Interviewer: The target is a DUF2384 domain-containing protein from Acetobacteraceae: MRPSDPSRLGFLAALGEGDLGLVDAVREGLPVQVVDDVLETGQLTAAELDRLALPRKTLAHRRALGRLSAEQSDRLVRILRVIHEAEATFANPEKAHRWLRRPTAALADNAPLDLLDTDVGARRVETLLGRIAHGIAA

The starting binder is a nanobody: EVQLVESGGGQVETGGSLRLSCQASGSIDDIRYVAWFRQRPGKEREFVATIFLESDFKTYGSSVKGRFTISRDNAKSTVYLQMNSLKPEDTAVYYCYARKKRRNSWGQGTQVTVSS

The predicted pose of the binder on its target:
Amino acid sequence: MRPSDPSRLGFLAALGEGDLGLVDAVREGLPVQVVDDVLETGQLTAAELDRLALPRKTLAHRRALGRLSAEQSDRLVRILRVIHEAEATFANPEKAHRWLRRPTAALADNAPLDLLDTDVGARRVETLLGRIAHGIAA
Amino acid sequence: EVQLVESGGGQVETGGSLRLSCQASGSIDDIRYVAWFRQRPGKEREFVATIFLESDFKTYGSSVKGRFTISRDNAKSTVYLQMNSLKPEDTAVYYCYARKKRRNSWGQGTQVTVSS
Repeated sequence: MRPSDPSRLGFLAALGEGDLGLVDAVREGLPVQVVDDVLETGQLTAAELDRLALPRKTLAHRRALGRLSAEQSDRLVRILRVIHEAEATFANPEKAHRWLRRPTAALADNAPLDLLDTDVGARRVETLLGRIAHGIAA
Repeated sequence: EVQLVESGGGQVETGGSLRLSCQASGSIDDIRYVAWFRQRPGKEREFVATIFLESDFKTYGSSVKGRFTISRDNAKSTVYLQMNSLKPEDTAVYYCYARKKRRNSWGQGTQVTVSS
């Protein structure tokens, strides 16, 4: 079996996504360099990060400390999990990221990305992605 | 570009120890983190441990926490995986992975075989 394609290794896989070790990492607070990786890979723009997860003032403070809080880490991981699920569902990063930013009737004309600032919103987006992946969407 | 060379694999009895090395060369200044993954027979590649080089933040897979230790020697551009209390289920090909900005690199892998 060939090693996984490096372009397909999800950012969260190197943090232990799918393993209980990620729970421990989130509880301790992720290193702030995780944010740099998110921005540099285009998972979120700086404006999106500011709006959805880490306001600019908060991020500046955390860079000085070197670590995110547990709450901030959990929020970021939630958003990234949904982004990665979208990428897997569409099997096309560009299409997934367009879908995340496009208002859709199934979400009351909200863009899926804009719902990821709460757990309730993230769960609605995950449910919709599950329906798309299984071909059940009406 | 970063090249990664793993070494230190081999055969060892249950309860034994091995130390894997991952030496990086090339454009290494911007490496953000180095991780170890493993692929057990008939299984998908799975997470073992990661070290963030600037912060020294370390995280471990639940099956290896307490037995494995990831560390680094910046002078040698090398990351280590100390594997203690080895079990037959640790038998796998171990891969080193390095992440910098928009690029990542994999080593070729090193075989670890733990005999009962």

Where do they meet?

Designer: On a mostly helical site. The target offers a hydrophobic patch including L9, F11, A14 and P31, the acidic residues D19, D24, D37 and E40, and a basic R8. The nanobody covers it with its three CDR loops and part of its framework. Numbering is sequential along each chain, not by an antibody scheme. All structures and binding effects here are predicted, not measured.

Interviewer: What does N104G do in the binder's CDR3?

Designer: It is predicted to be neutral, so the starting design remains the current lead. Neither asparagine nor glycine makes a lasting contact with the target, which suggests there is little to lose by removing this side chain.

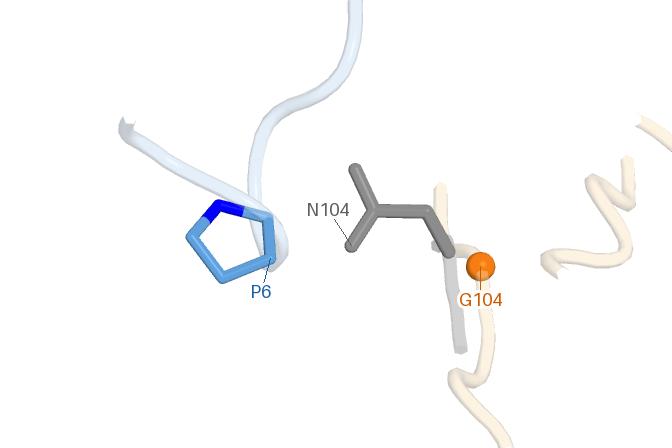
N104G near target P6, with the old side chain gray, the new residue orange and the target blue. Only one of the repeated predictions is pictured each time, with dashes for its possible hydrogen bonds; a bond that most other predictions lack is treated as absent in the text.

Interviewer: And E54T, in CDR2?

Designer: The calculation disfavors it. Glutamate only grazes target Q33, and threonine only grazes target Q33 and D37. The cost may be indirect: nearby binder F52 gains target F11 but loses P31, Q33 and V34.

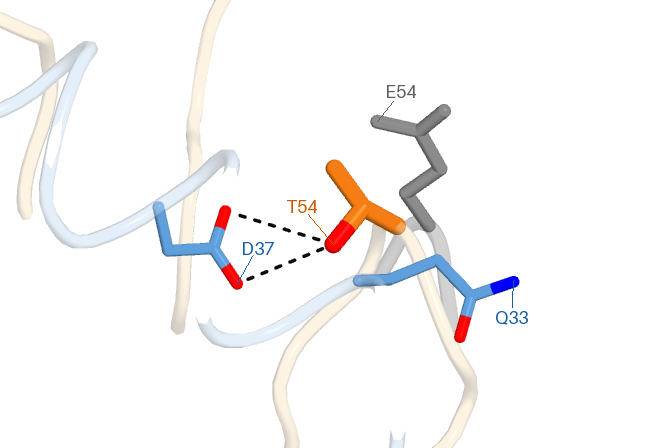
E54T with target Q33 and D37, the old binder overlaid on the new pose.

Interviewer: What about E54Y together with F57W, both in CDR2?

Designer: That design comes out behind in the prediction. The tyrosine reaches target D36 and E40, while position 57 keeps target P31 and trades A25 and R67 for L15 and V34. Binder F52 again loses target Q33 and V34, a possible cost that cannot be assigned to either substitution alone.

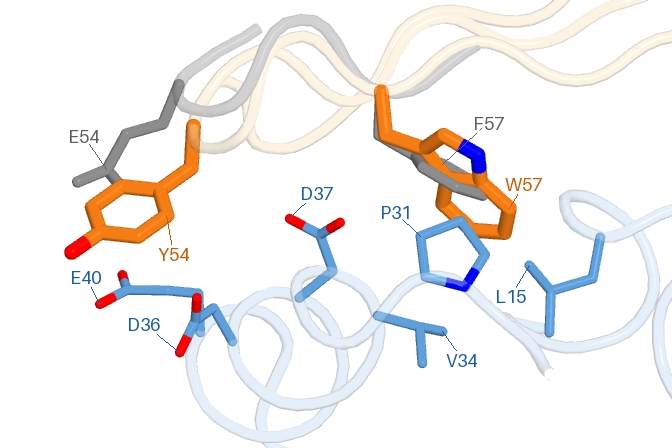
E54Y and F57W with target L15, P31, V34, D36 and E40, the old binder overlaid on the new pose.

Interviewer: Suppose F57W is paired with another CDR2 substitution, T50Q.

Designer: The pair is expected to hurt badly. In the current lead, binder T50 hydrogen-bonds to the backbone of target A14, and binder F57 rests against target A25, P31 and R67. The variant cannot be placed reliably on the target, so its contacts are unknown.

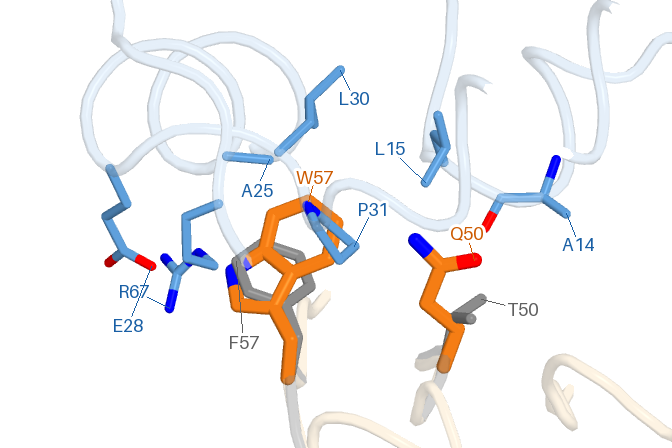
T50Q and F57W overlaid on the earlier pose, with target A14, A25, P31 and R67.

Interviewer: How does T50R fare by itself?

Designer: It is predicted to be strongly deleterious, and no dependable binding arrangement emerges. Threonine sits close against the backbone of target A14, where a long, charged arginine probably lacks room.

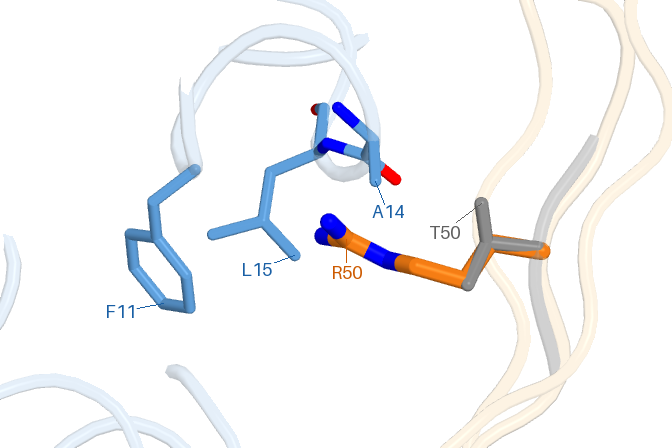
T50R overlaid on the earlier pose, with target F11, A14 and L15.

Interviewer: Over in CDR3, what happens with R102K?

Designer: Predicted binding is essentially unchanged. Arginine's hydrogen bond to the backbone of target E40 gives way to lysine lying against the same residue, so that bond seems dispensable.

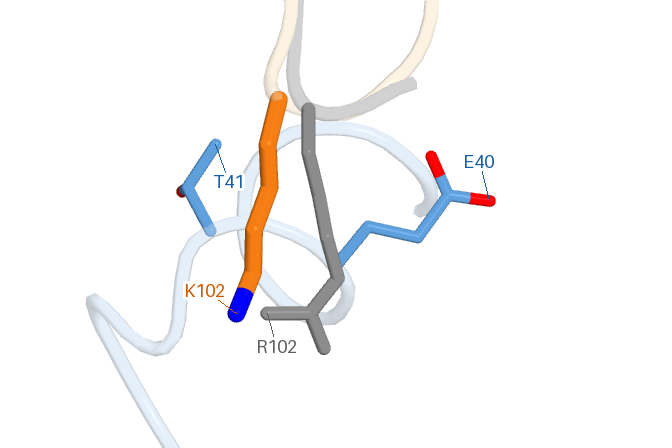
R102K beside target E40 and T41.

Interviewer: And an aromatic ring there, R102Y?

Designer: It comes out level in the prediction, and neither substitution at 102 is kept. Tyrosine also leans on target E40, while binder F37, Y97 and W106 lose target L9 and the first two pick up target P6. Position 102 apparently needs no positive charge.

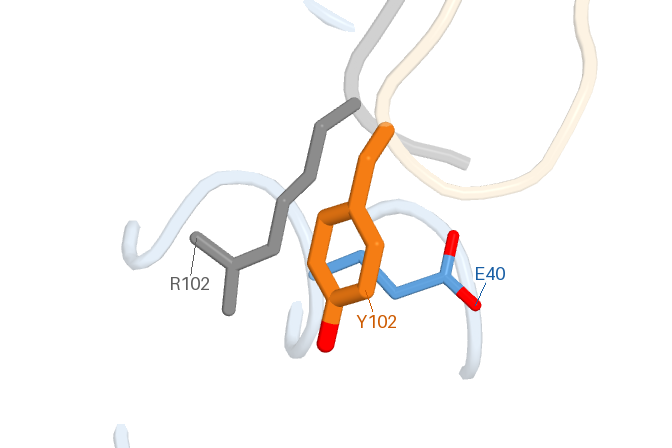
R102Y beside target E40.

Interviewer: What does F52V do in CDR2?

Designer: That design is predicted to bind much more weakly. Phenylalanine spans target L15, P31, Q33 and V34, whereas the valine variant finds no convincing placement. Valine is hydrophobic too, but probably too short to cover this surface.

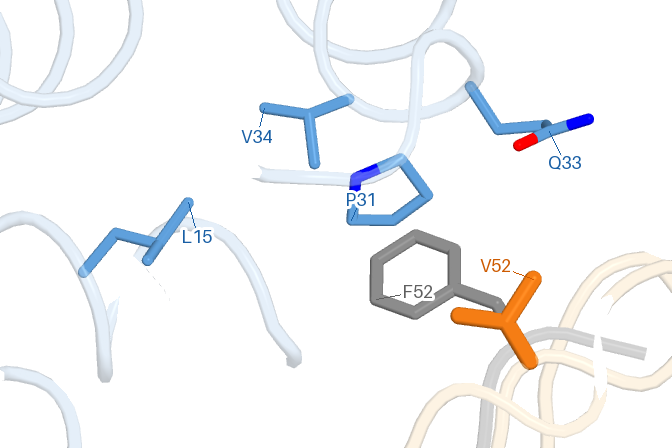
F52V with target L15, P31, Q33 and V34.

Interviewer: How about N104E in CDR3?

Designer: It is favored by the calculation and gives the new current lead. Where asparagine has no stable partner, glutamate lies against target R8 and L9 and hydrogen-bonds to their backbone. Its extra carbon may bring its oxygens within reach of the backbone NH groups. Binder R99 also gains contact with target F11, and binder R102 with target T41.

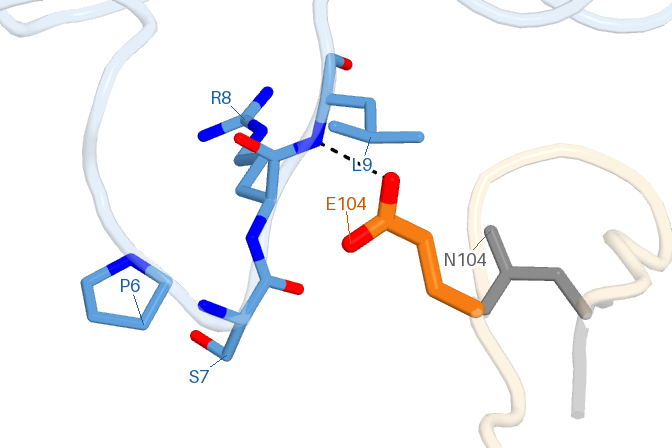
N104E with target P6, S7, R8 and L9.

Interviewer: With E104 in place, what is the effect of Y97S in the same loop?

Designer: It is expected to hurt. The tyrosine ring covers target L9 and A14, while serine holds no consistent contact. A small polar side chain likely leaves that nonpolar surface poorly covered.

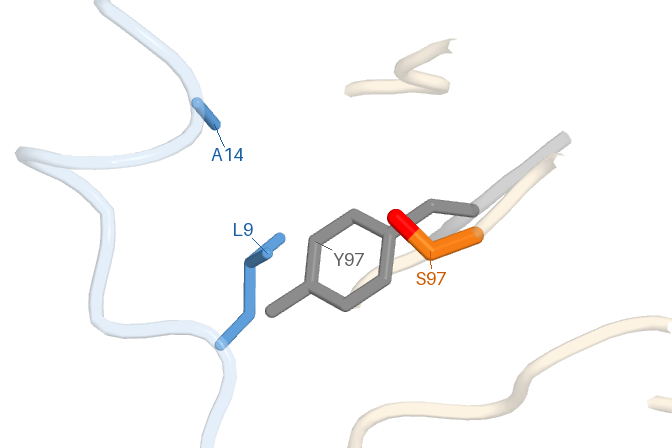
Y97S with target L9 and A14.

Interviewer: And T50K in CDR2?

Designer: The calculation strongly disfavors it. No trustworthy complex shows what replaces threonine's bond to target A14. As with arginine, crowding or a buried charge is a plausible cause.

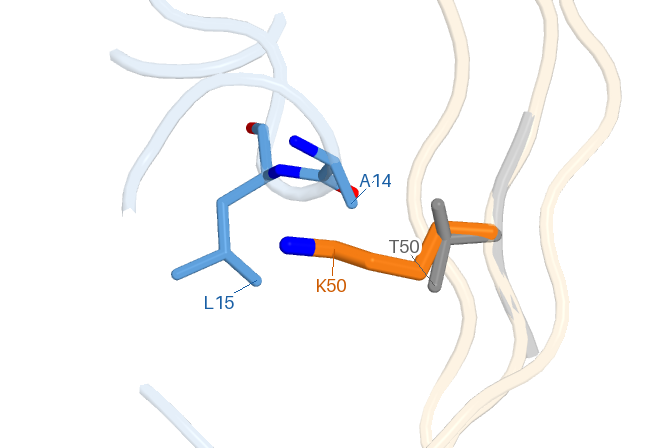
T50K overlaid on the earlier pose, with target A14 and L15.

Interviewer: What about F52W, two residues along?

Designer: This design is predicted to bind more tightly, so W52 joins E104 in the current lead. Tryptophan meets the same target residues as phenylalanine, L15, P31, Q33 and V34, and binder F47 loses target L15. The contacts alone do not explain the gain, though a broader ring covering the patch more fully would fit both this result and valine's.

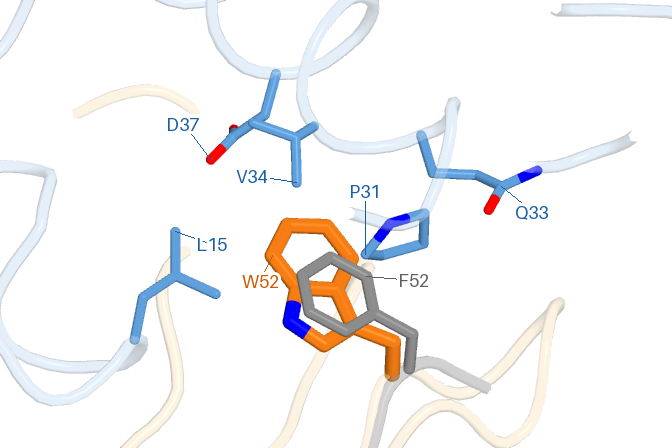
F52W with target L15, P31, Q33 and V34.

Interviewer: How does R32Y in CDR1 do alongside S55T in CDR2?

Designer: The pair falls far behind in the prediction. Arginine touches target D36 and D37 and forms a salt bridge with E40; tyrosine contacts target Q33 and D36 without that bridge. Position 55 only brushes the target either way. The binder also shifts, and its W52 loses target L15. Removing a positive charge beside an acidic patch is a reasonable suspect, but the two substitutions are not separated.

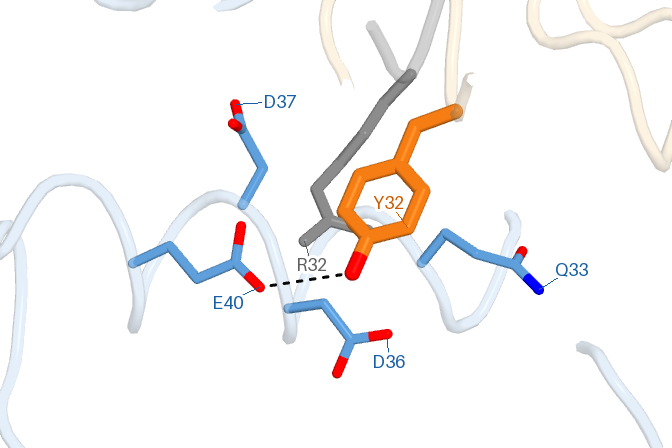
R32Y with target Q33, D36, D37 and E40.

Interviewer: And T50A in CDR2 with Y97F in CDR3?

Designer: Together they are predicted to be beneficial, and both enter the current lead. Alanine gives up the hydrogen bond to target A14 and only skims target F11. The ring at 97 moves from target L9 to G10 as the binder repositions. Binder R32 gains a salt bridge with target D37, and binder Y33 a hydrogen bond to the backbone of target F11. Trimming both side chains may let the surfaces settle differently, though neither substitution can take the credit alone.

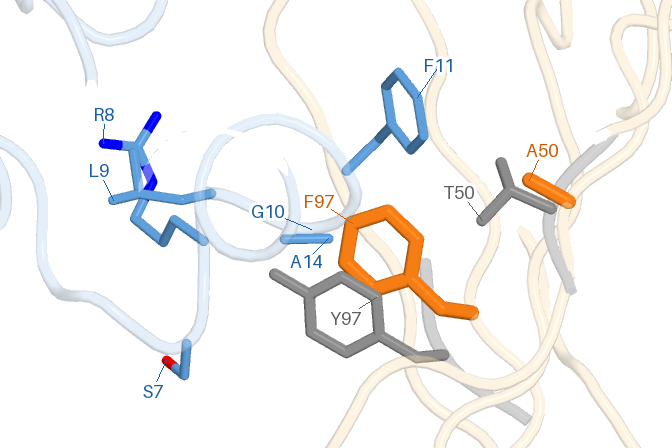
T50A and Y97F with target L9, G10, F11 and A14.

Interviewer: From there, what does A50Y do?

Designer: It is expected to hurt a great deal. Tyrosine presses on target A14 in place of alanine's light touch on F11. Meanwhile binder F47 loses target F11, binder F57 loses target E28, and binder R32 loses target Q33. The ring may wedge the surfaces apart, consistent with the other large residues at 50.

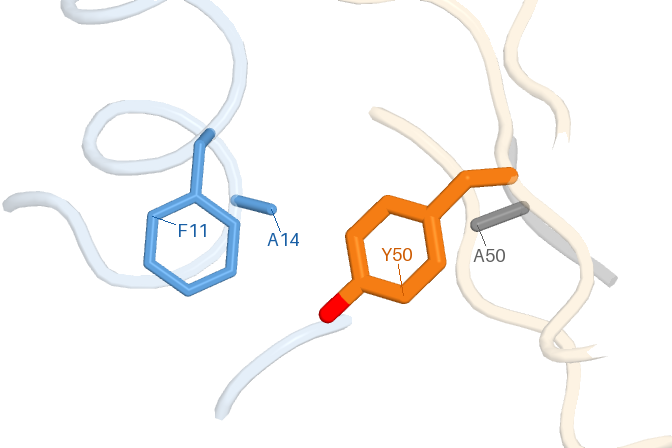
A50Y with target F11 and A14.

Interviewer: What about E104Q in CDR3?

Designer: It is predicted to be neutral, so glutamate stays. In the current lead it forms a salt bridge with target R8; glutamine loses the bridge but still lies against that residue. Reach may therefore matter more than charge, which also fits the lack of contact from the shorter asparagine and glycine.

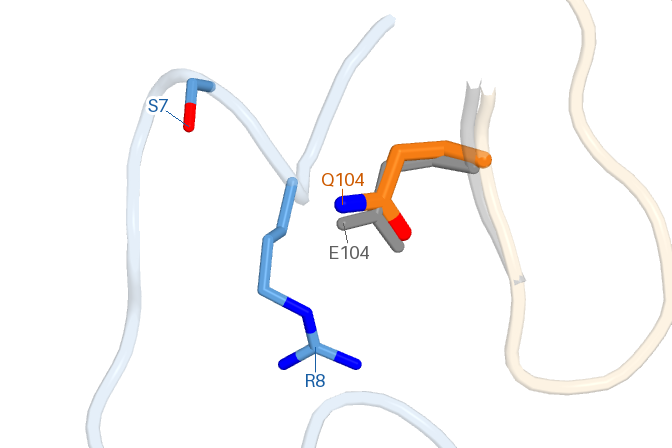
E104Q with target S7 and R8.

Interviewer: Which design is best overall?

Designer: The one carrying T50A, F52W, Y97F and N104E. It comes out far ahead of the start in the prediction, with a confidently modelled interface: EVQLVESGGGQVETGGSLRLSCQASGSIDDIRYVAWFRQRPGKEREFVAAIWLESDFKTYGSSVKGRFTISRDNAKSTVYLQMNSLKPEDTAVYYCFARKKRRESWGQGTQVTVSS

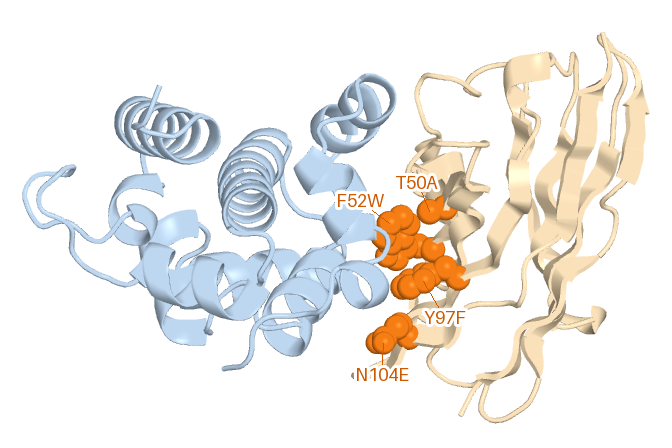
The final complex, with the target pale blue, the binder pale orange and the substituted side chains as orange spheres.

Interviewer: So what does this target want from a binder?

Designer: The predictions favor aromatic cover for its hydrophobic patch: binder W52 on target F11 and P31, binder F47 on target F11, A14 and L22, binder F57 around target A25 and P31, and binder F37 and F97 over target G10. Amid these rings, position 50 does best small, with alanine favored in combination with F97.

Around that core, the favored design matches charges. Binder R32 pairs with target D37 and E40, binder R99 with target D37, and binder K65 with target D24, although none of these is substituted alone. Position 104 suits a polar side chain long enough to reach target R8, either glutamate or glutamine, while 102 tolerates arginine, lysine or tyrosine.

The predictions argue against long or bulky residues at 50, small ones in place of the rings at 52 and 97, and threonine at 54. With less certainty, because the evidence comes from paired substitutions, they also favor leaving binder R32 and F57 as they are.